# Designing a minibinder for ribosomal protein L16

The target is ribosomal protein L16 from Histionina, a component of the large ribosomal subunit; the sequence used may cover only one domain. The site includes a strand, a neighbouring helix and several loops.

Target sequence: MVHSKRTKYRKYQKGRAKGVDPRSDVHFGSYGLKALEASRITEKQLEACRVAITRKIKKIGKIWIRIHPDIPVSAKPTEVRMGKGKGAIDYWMCRVKAGKVMFEIDGVSSELAKKALILGASKLPIATAFIMKEKPIAQ

Starting binder, 74 residues: MEEPPIRLRLVDIEVDEDNNYVIFEFEDEDGDEFVVIRPRIPLDDDDDDDDEEYDIERYARRGKRILRRFLREQ

Structure prediction before any mutation:
Amino acid sequence: MVHSKRTKYRKYQKGRAKGVDPRSDVHFGSYGLKALEASRITEKQLEACRVAITRKIKKIGKIWIRIHPDIPVSAKPTEVRMGKGKGAIDYWMCRVKAGKVMFEIDGVSSELAKKALILGASKLPIATAFIMKEKPIAQ
Amino acid sequence: MEEPPIRLRLVDIEVDEDNNYVIFEFEDEDGDEFVVIRPRIPLDDDDDDDDEEYDIERYARRGKRILRRFLREQ
């Protein structure tokens, strides 16, 4: 039986030092998490992502959240009562377009920022990219 | 004029089963690196139990496709 043997078959493989962020849109911090796909992100997912990042960068880092779950979703049962259609709000969500920078952080090294944002990204339902505020070095 | 082909090379891939995500590192022709994080989602429920190596290649192809599409649309 082979278990997860291929999870990191090329660890420490990358020797290229200069991270690249040719399409950066980081505004507040130095590092960010950008959506690569359009999606709906629930308040629960956003909070899970925020907590994961915050735990990694705690006292030394700062976080900015650039999305807000301002769209209420009702869990109202199918027309149980006529004329009383306002069900309780079940949860909140936001719509995110591809290219939206959802989270930004600062005050940490690039290695810690990458780890923090990666862990946060694991809580989101879409592909994302780790980005940096600075443009890539033209080579 | 047509869109130039975006050639991406997989530099590294890491699957984190504890947190259910996959990390891809791609490099384009200019040496720019892209770090893409994707939730770990089963690729197909109807597939036979293929090798885990095969699953990794499928993840990589999908991650590359997503990044290419994004770069072309931006």

Nothing here has been assayed: all structures and effects on binding are a model's predictions.

At the start, the binder's third strand pairs with the target strand at T128 to F130, its second strand faces the target helix around I118, and its helix lies over target L36. Each step makes substitutions in the reference, meaning the best design so far, and is compared with it.

## Step 1: V11F

Is the V11F variant predicted to bind the target worse?

Result: Yes, far worse. The starting design remains the reference.

Binder V11, in the first strand, only grazes target K14. The variant cannot be placed on the target with confidence. A bulky ring may disturb the binder's sheet or its approach, but so faint a contact does not settle the cause.

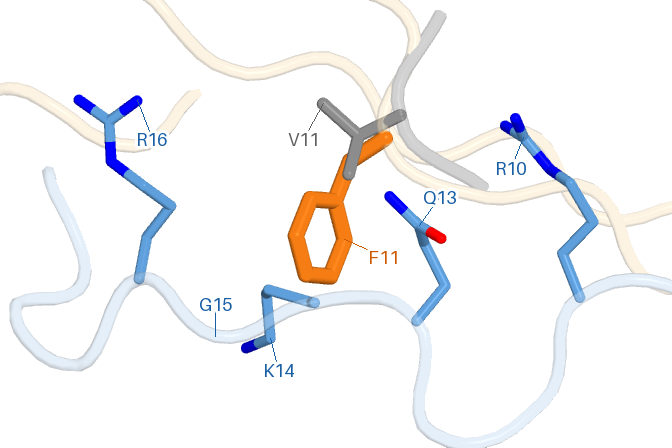
V11F laid onto the earlier pose near target R10, K14 and R16, with the old side chain gray, the new one orange and target residues blue. Each close-up shows one of several predicted models, with close polar atoms joined by dashes; the discussion ignores those that don't recur across predictions.

## Step 2: F70M

Pick the word for the F70M variant's predicted binding: stronger or weaker?

Result: Weaker, by a large margin. The substitution is dropped.

F70, on the binder's helix, rests against target K34, L36, A98 and G99. With methionine, no reliable pose emerges. Both residues are hydrophobic, so the long, flexible shape of methionine may be what suits this patch poorly.

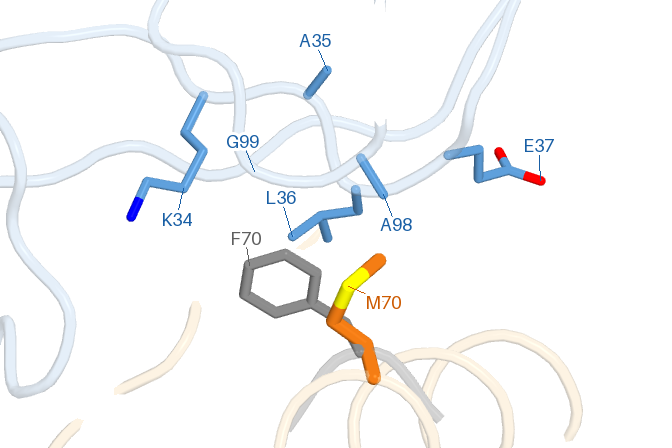
F70M laid onto the earlier pose beside target K34, L36, A98 and G99.

## Step 3: M1G

Would the M1G variant be expected to bind less well than the reference?

Result: No, it would bind better. It becomes the reference.

Neither residue at the binder's N-terminus keeps hold of the target. Elsewhere, binder D12 gains a salt bridge with target R10. That pairing may help, though the contacts do not show how trimming the first side chain brings it about.

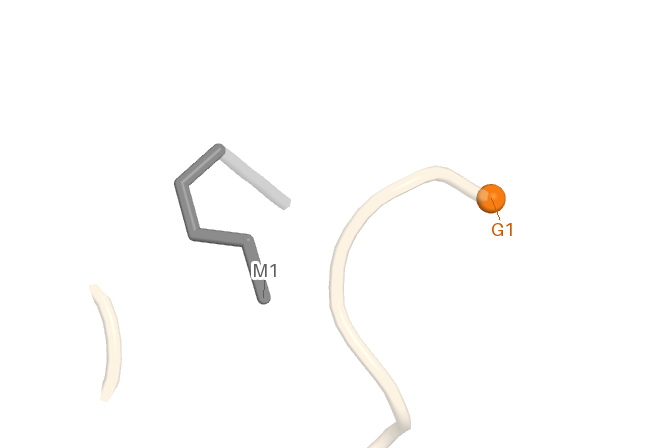
M1G, with the old binder laid onto the new pose and no target residue close enough to draw.

## Step 4: F34M/I37L/Q74M

Would F34M/I37L/Q74M be a predicted gain or loss for binding?

Result: A large loss. The reference stands.

In the reference, binder F34 touches target D21, and binder Q74 has no lasting contact. Binder I37 sits against target I118 and A121 and hydrogen-bonds to T128, backbone to backbone. The variant has no dependable pose. Leucine favors strands less than isoleucine does, which makes I37L a plausible culprit, but the three effects cannot be separated.

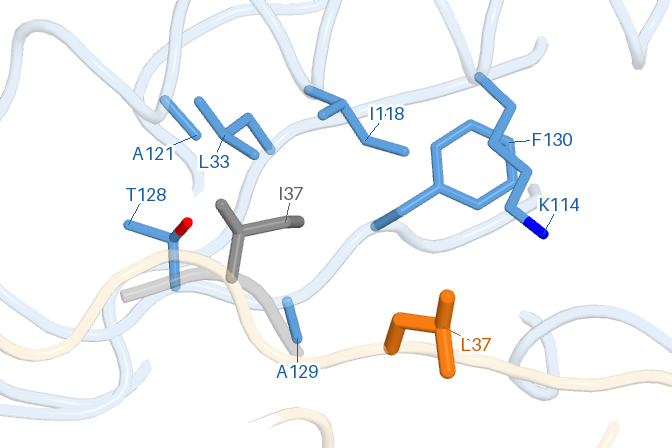
I37L laid onto the earlier pose among target I118, A121, T128 and F130.

## Step 5: Y21F

Is the Y21F variant expected to bind the target worse?

Result: No, about equally. The reference keeps Y21.

In the binder's second strand, either ring lies against target I118 and S122. Removing the hydroxyl leaves these contacts intact, suggesting that the ring does the useful work.

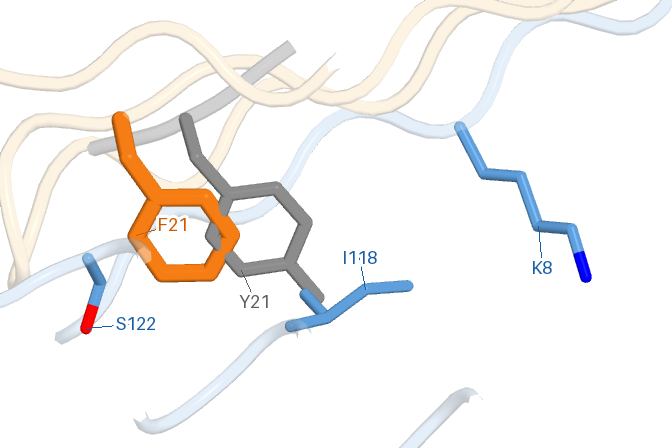
Y21F beside target K8, I118 and S122.

## Step 6: D18E/V35I/I66L

Is the predicted binding of D18E/V35I/I66L stronger or weaker?

Result: Much weaker. None of the three is kept.

Binder D18, in a loop, touches target S4, whereas E18 has no steady partner. Binder V35 contacts target K114 and F130 and forms a backbone hydrogen bond with F130; I35 retains only K114. Binder I66 sits against target L36, E37 and A127, which L66 merely brushes.

The pose moves, breaking the salt bridges from binder D12 and E25 to target R10 and K114, along with a hydrogen bond from binder I37 to target T128. Chemically mild substitutions together appear to loosen the strand pairing.

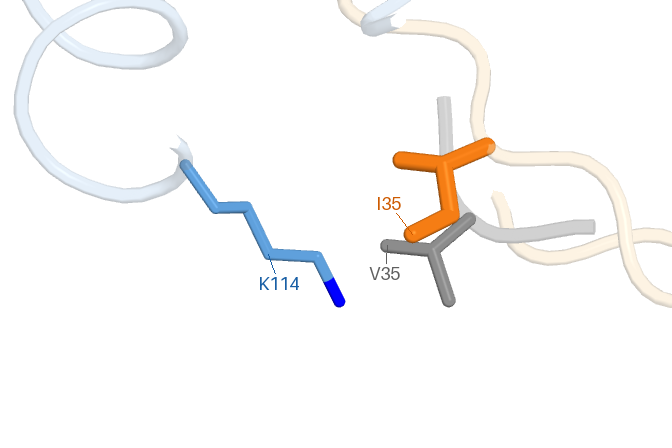
V35I near target K114, with the old binder laid onto the new pose.

## Step 7: N19K

Would the N19K variant be predicted to bind less well than the reference?

Result: Yes, less well. N19 stays.

Binder N19, in a loop, lightly touches target L119 and S122. Lysine keeps neither contact, the binder shifts, and its D12 loses the salt bridge with target R10. A long, positive side chain may be unwelcome beside this lysine-rich target helix.

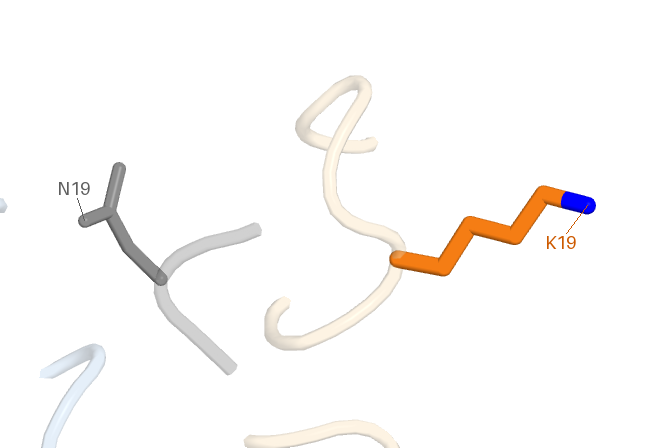
N19K, with the old binder laid onto the new pose and no target residue within drawing range.

## Step 8: L10E/I23F/E27R

Would L10E/I23F/E27R be a gain or a loss for modelled binding?

Result: A large loss. The reference is unchanged.

In the binder's sheet, L10 contacts target Y12, I23 contacts target I118, and E27 forms a salt bridge with target R16. The model finds no trustworthy pose for the variant. Charging a hydrophobic position, enlarging a packed side chain and facing arginine with arginine could each do harm.

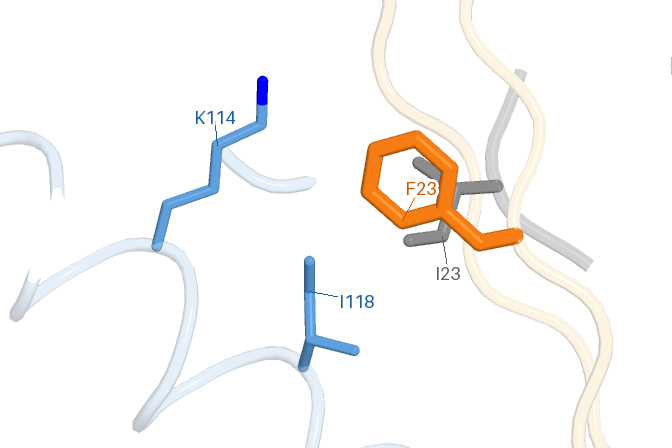
I23F next to target K114 and I118.

## Step 9: E33V

Is the E33V variant predicted to bind the target worse?

Result: No, better. It is the new reference, carrying M1G as well.

Binder E33, in the third strand, makes a backbone hydrogen bond with target D21; V33 bonds to the backbone of target G19 instead. Valine favors strands and removes a negative charge near target D21, either of which may help. The gain comes even though binder I66 loses contact with target L36, and binder F70 with target K34.

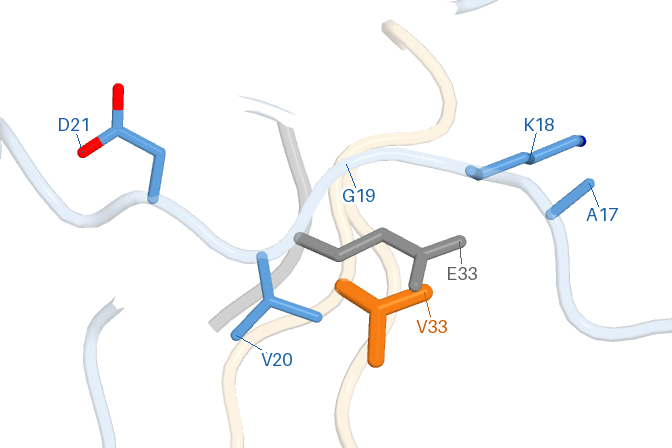
E33V alongside target G19, V20 and D21.

## Step 10: E25I/D32T/E57M

Which word fits the expected binding of E25I/D32T/E57M: stronger or weaker?

Result: Far weaker. All three are discarded.

Binder E25, in the second strand, forms a salt bridge with target K114. Binder D32 just reaches target G19 and K135, while binder E57, on the helix, has no regular partner. The variant's placement is uncertain. Isoleucine cannot make the salt bridge, but removing three acidic groups may also weaken the general attraction to this basic target.

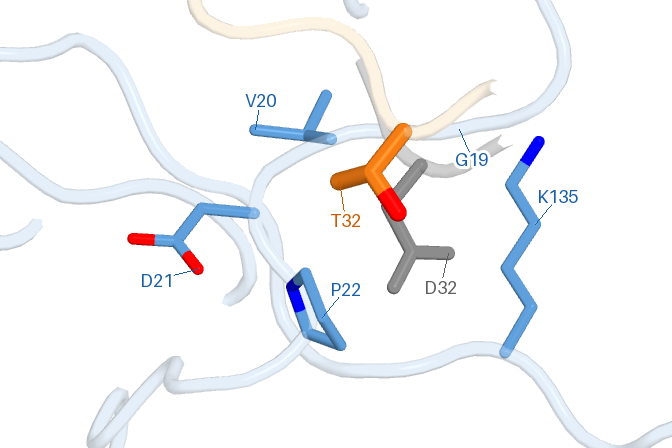
D32T near target G19, D21 and K135.

## Step 11: I66L

Would the I66L variant be expected to bind less well than the reference?

Result: Yes, far less well. I66 is retained.

Binder I66 now rests against target E37 and A127. With leucine, the model cannot settle on a pose. The two are isomers, so the position of the branch probably matters. This substitution alone is damaging here, and it may have contributed to the loss in step 6.

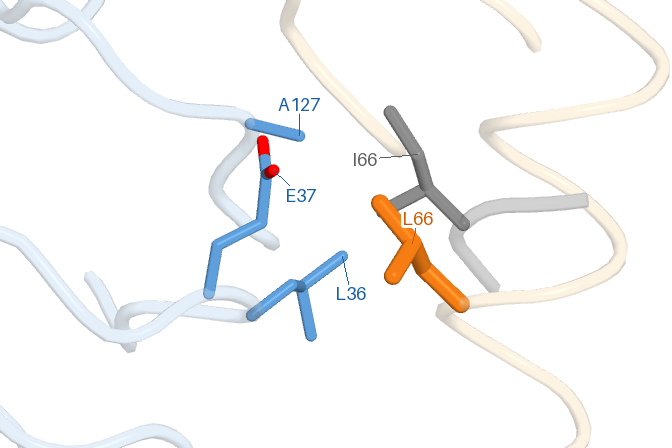
I66L beside target L36, E37 and A127.

## Step 12: L43G

Would L43G be a predicted gain or loss for binding?

Result: A loss. The reference keeps L43.

Neither residue at this binder loop position touches the target consistently, so the contacts offer no explanation. Glycine may make the loop more flexible and costlier to order.

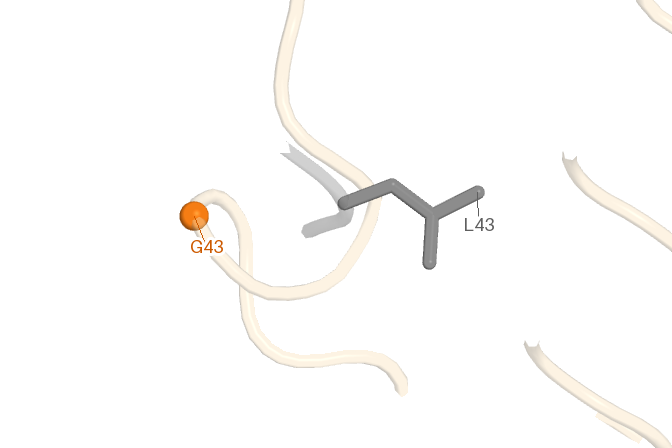
L43G, with the old binder laid onto the new pose and no target residue near enough to show.

## Step 13: Q74L

Is the Q74L variant expected to bind the target worse?

Result: Yes, much worse. It is not carried forward.

Q74, at the binder's C-terminus, skims target R23, and leucine loses that contact. Target R23 instead gains a salt bridge with binder D28 and contact with binder F34, while binder E14 leaves target K8. A polar residue may suit this end better, but these changes do not account for the size of the drop.

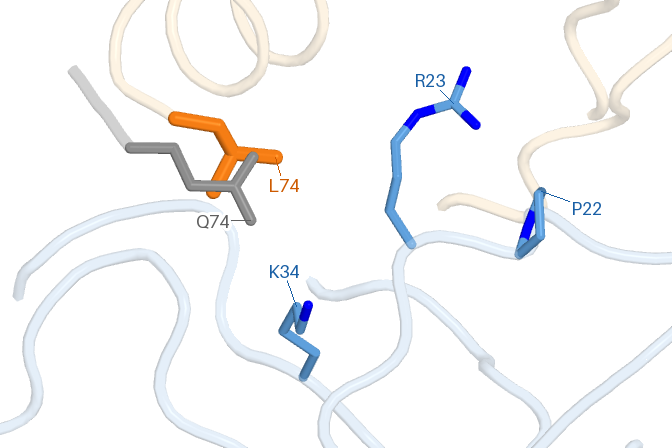
Q74L near target P22, R23 and K34.

## Step 14: I23L/R40L/F70V

Pick the word for the predicted binding of I23L/R40L/F70V: stronger or weaker?

Result: Far stronger. All three enter the reference.

Binder L23 keeps the contact that I23 makes with target I118. Binder loop position 40 has no stable contact as either residue. Binder V70 keeps the contact that F70 makes with target L36 but gives up A98 and G99.

The pose shifts. Binder N19 settles against target L119 and gains a hydrogen bond to S122 involving the backbone, and binder L43 reaches target K123. Binder E14 leaves target K8, and binder P39 leaves target P125 and I126.

The new seating may explain the gain, though no single substitution can be credited. Position 70 does not require a ring in this setting; compact valine may fit where methionine does not.

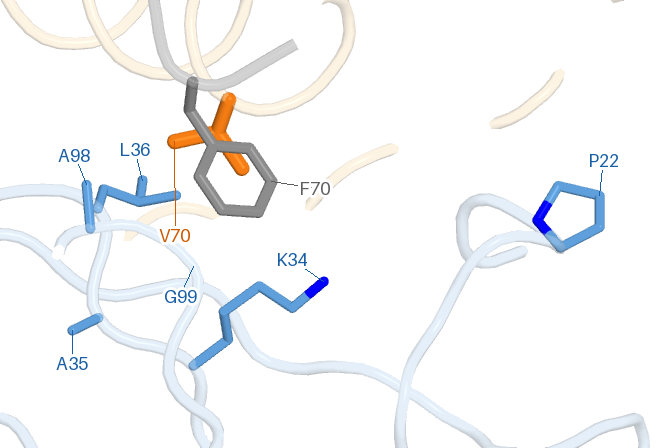
F70V beside target K34, L36, A98 and G99.

## Step 15: P5N

Would the P5N variant be predicted to bind less well than the reference?

Result: No, about as well. P5 stays.

This position near the binder's N-terminus makes no sustained contact as proline or asparagine. Binder P39 regains contact with target P125, with no evident benefit.

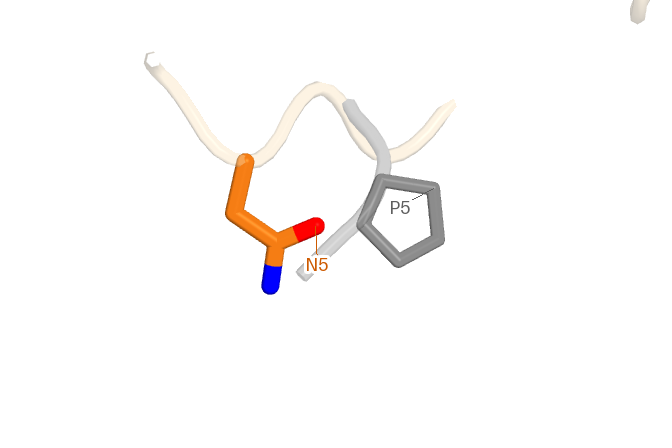
P5N, with the old binder laid onto the new pose and no target residue close enough to draw.

## Step 16: N19D

Would N19D be a gain or a loss for modelled binding?

Result: Neither one. The reference keeps N19.

Binder D19 preserves both the contact with target L119 and the hydrogen bond to S122. Together with step 7, this suggests that a short polar side chain suits the position, with no clear reward for negative charge.

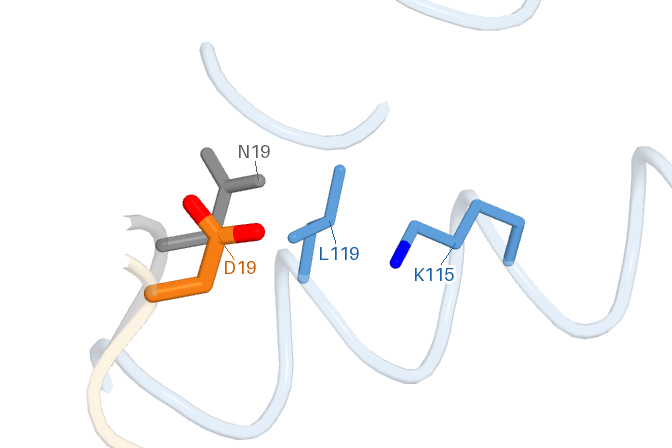
N19D next to target K115 and L119.

## Step 17: P5N/N19D/R65Q

Is the P5N/N19D/R65Q variant predicted to bind the target worse?

Result: Yes, worse. The reference holds.

Binder positions 5 and 65 have no steady target contact before or after, and D19 keeps the contacts of N19. Yet the pose moves: binder F34 leaves target D21, and binder R62 loses its salt bridge with target E37. P5N and N19D each make little difference alone, so suspicion falls on R65Q, in the helix, or on the combination.

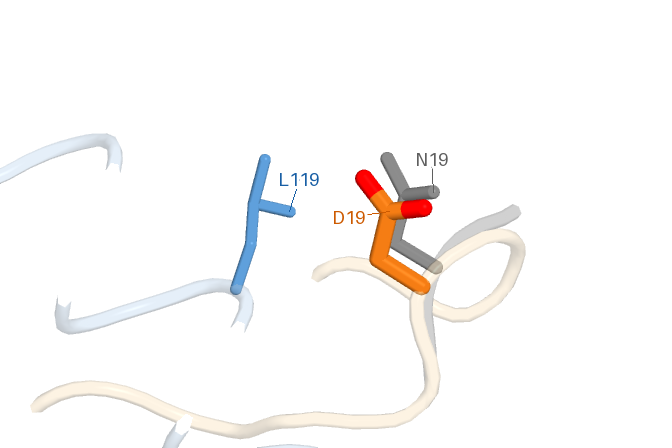
N19D near target L119, with the old binder laid onto the new pose.

## What the target wants from a binder

The best design comes from step 14 and carries M1G/I23L/E33V/R40L/F70V. It is predicted to bind far better than the start, with a confidently modelled interface.

Final sequence: GEEPPIRLRLVDIEVDEDNNYVLFEFEDEDGDVFVVIRPLIPLDDDDDDDDEEYDIERYARRGKRILRRVLREQ

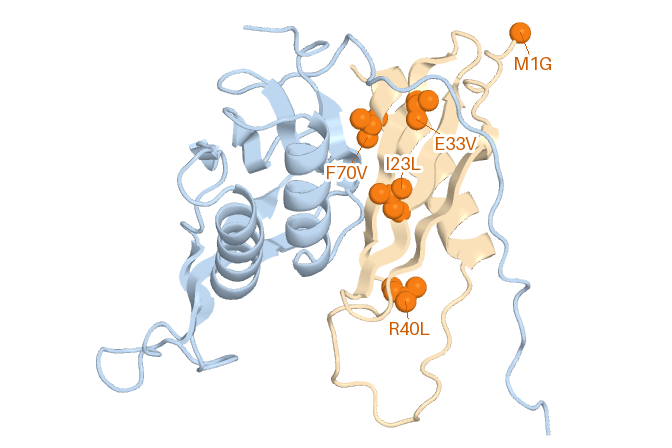
The final complex, with the target pale blue, the binder pale orange and side chains that differ from the start as orange spheres.

The predictions favor a binder strand paired with target T128 and F130. The β-branched binder residues V35 and I37 supply the backbone hydrogen bonds and cover target F130, I118 and A121, while V36 meets target L36. Valine is preferred to glutamate at binder position 33.

Along the target helix, the favored arrangement has an aromatic ring at binder position 21 and an aliphatic side chain at 23, both against target I118. Acidic binder E25 pairs with target K114, asparagine or aspartate at binder 19 meets target L119 and S122, and binder L43 rests on target K123 to P125. On the binder's helix, I66 and V70 cover target L36, R62 pairs with target E37, and the terminal Q74 meets target R23.

The predictions argue against the binder substitutions V11F, N19K, L43G, I66L, F70M and Q74L, each unfavorable on its own. Changing binder V35, I37 or E25 also calls for caution, though the evidence comes only from combined substitutions. Hydrophobicity alone is a poor guide here, since even exchanging isoleucine for leucine can cost the modelled pose.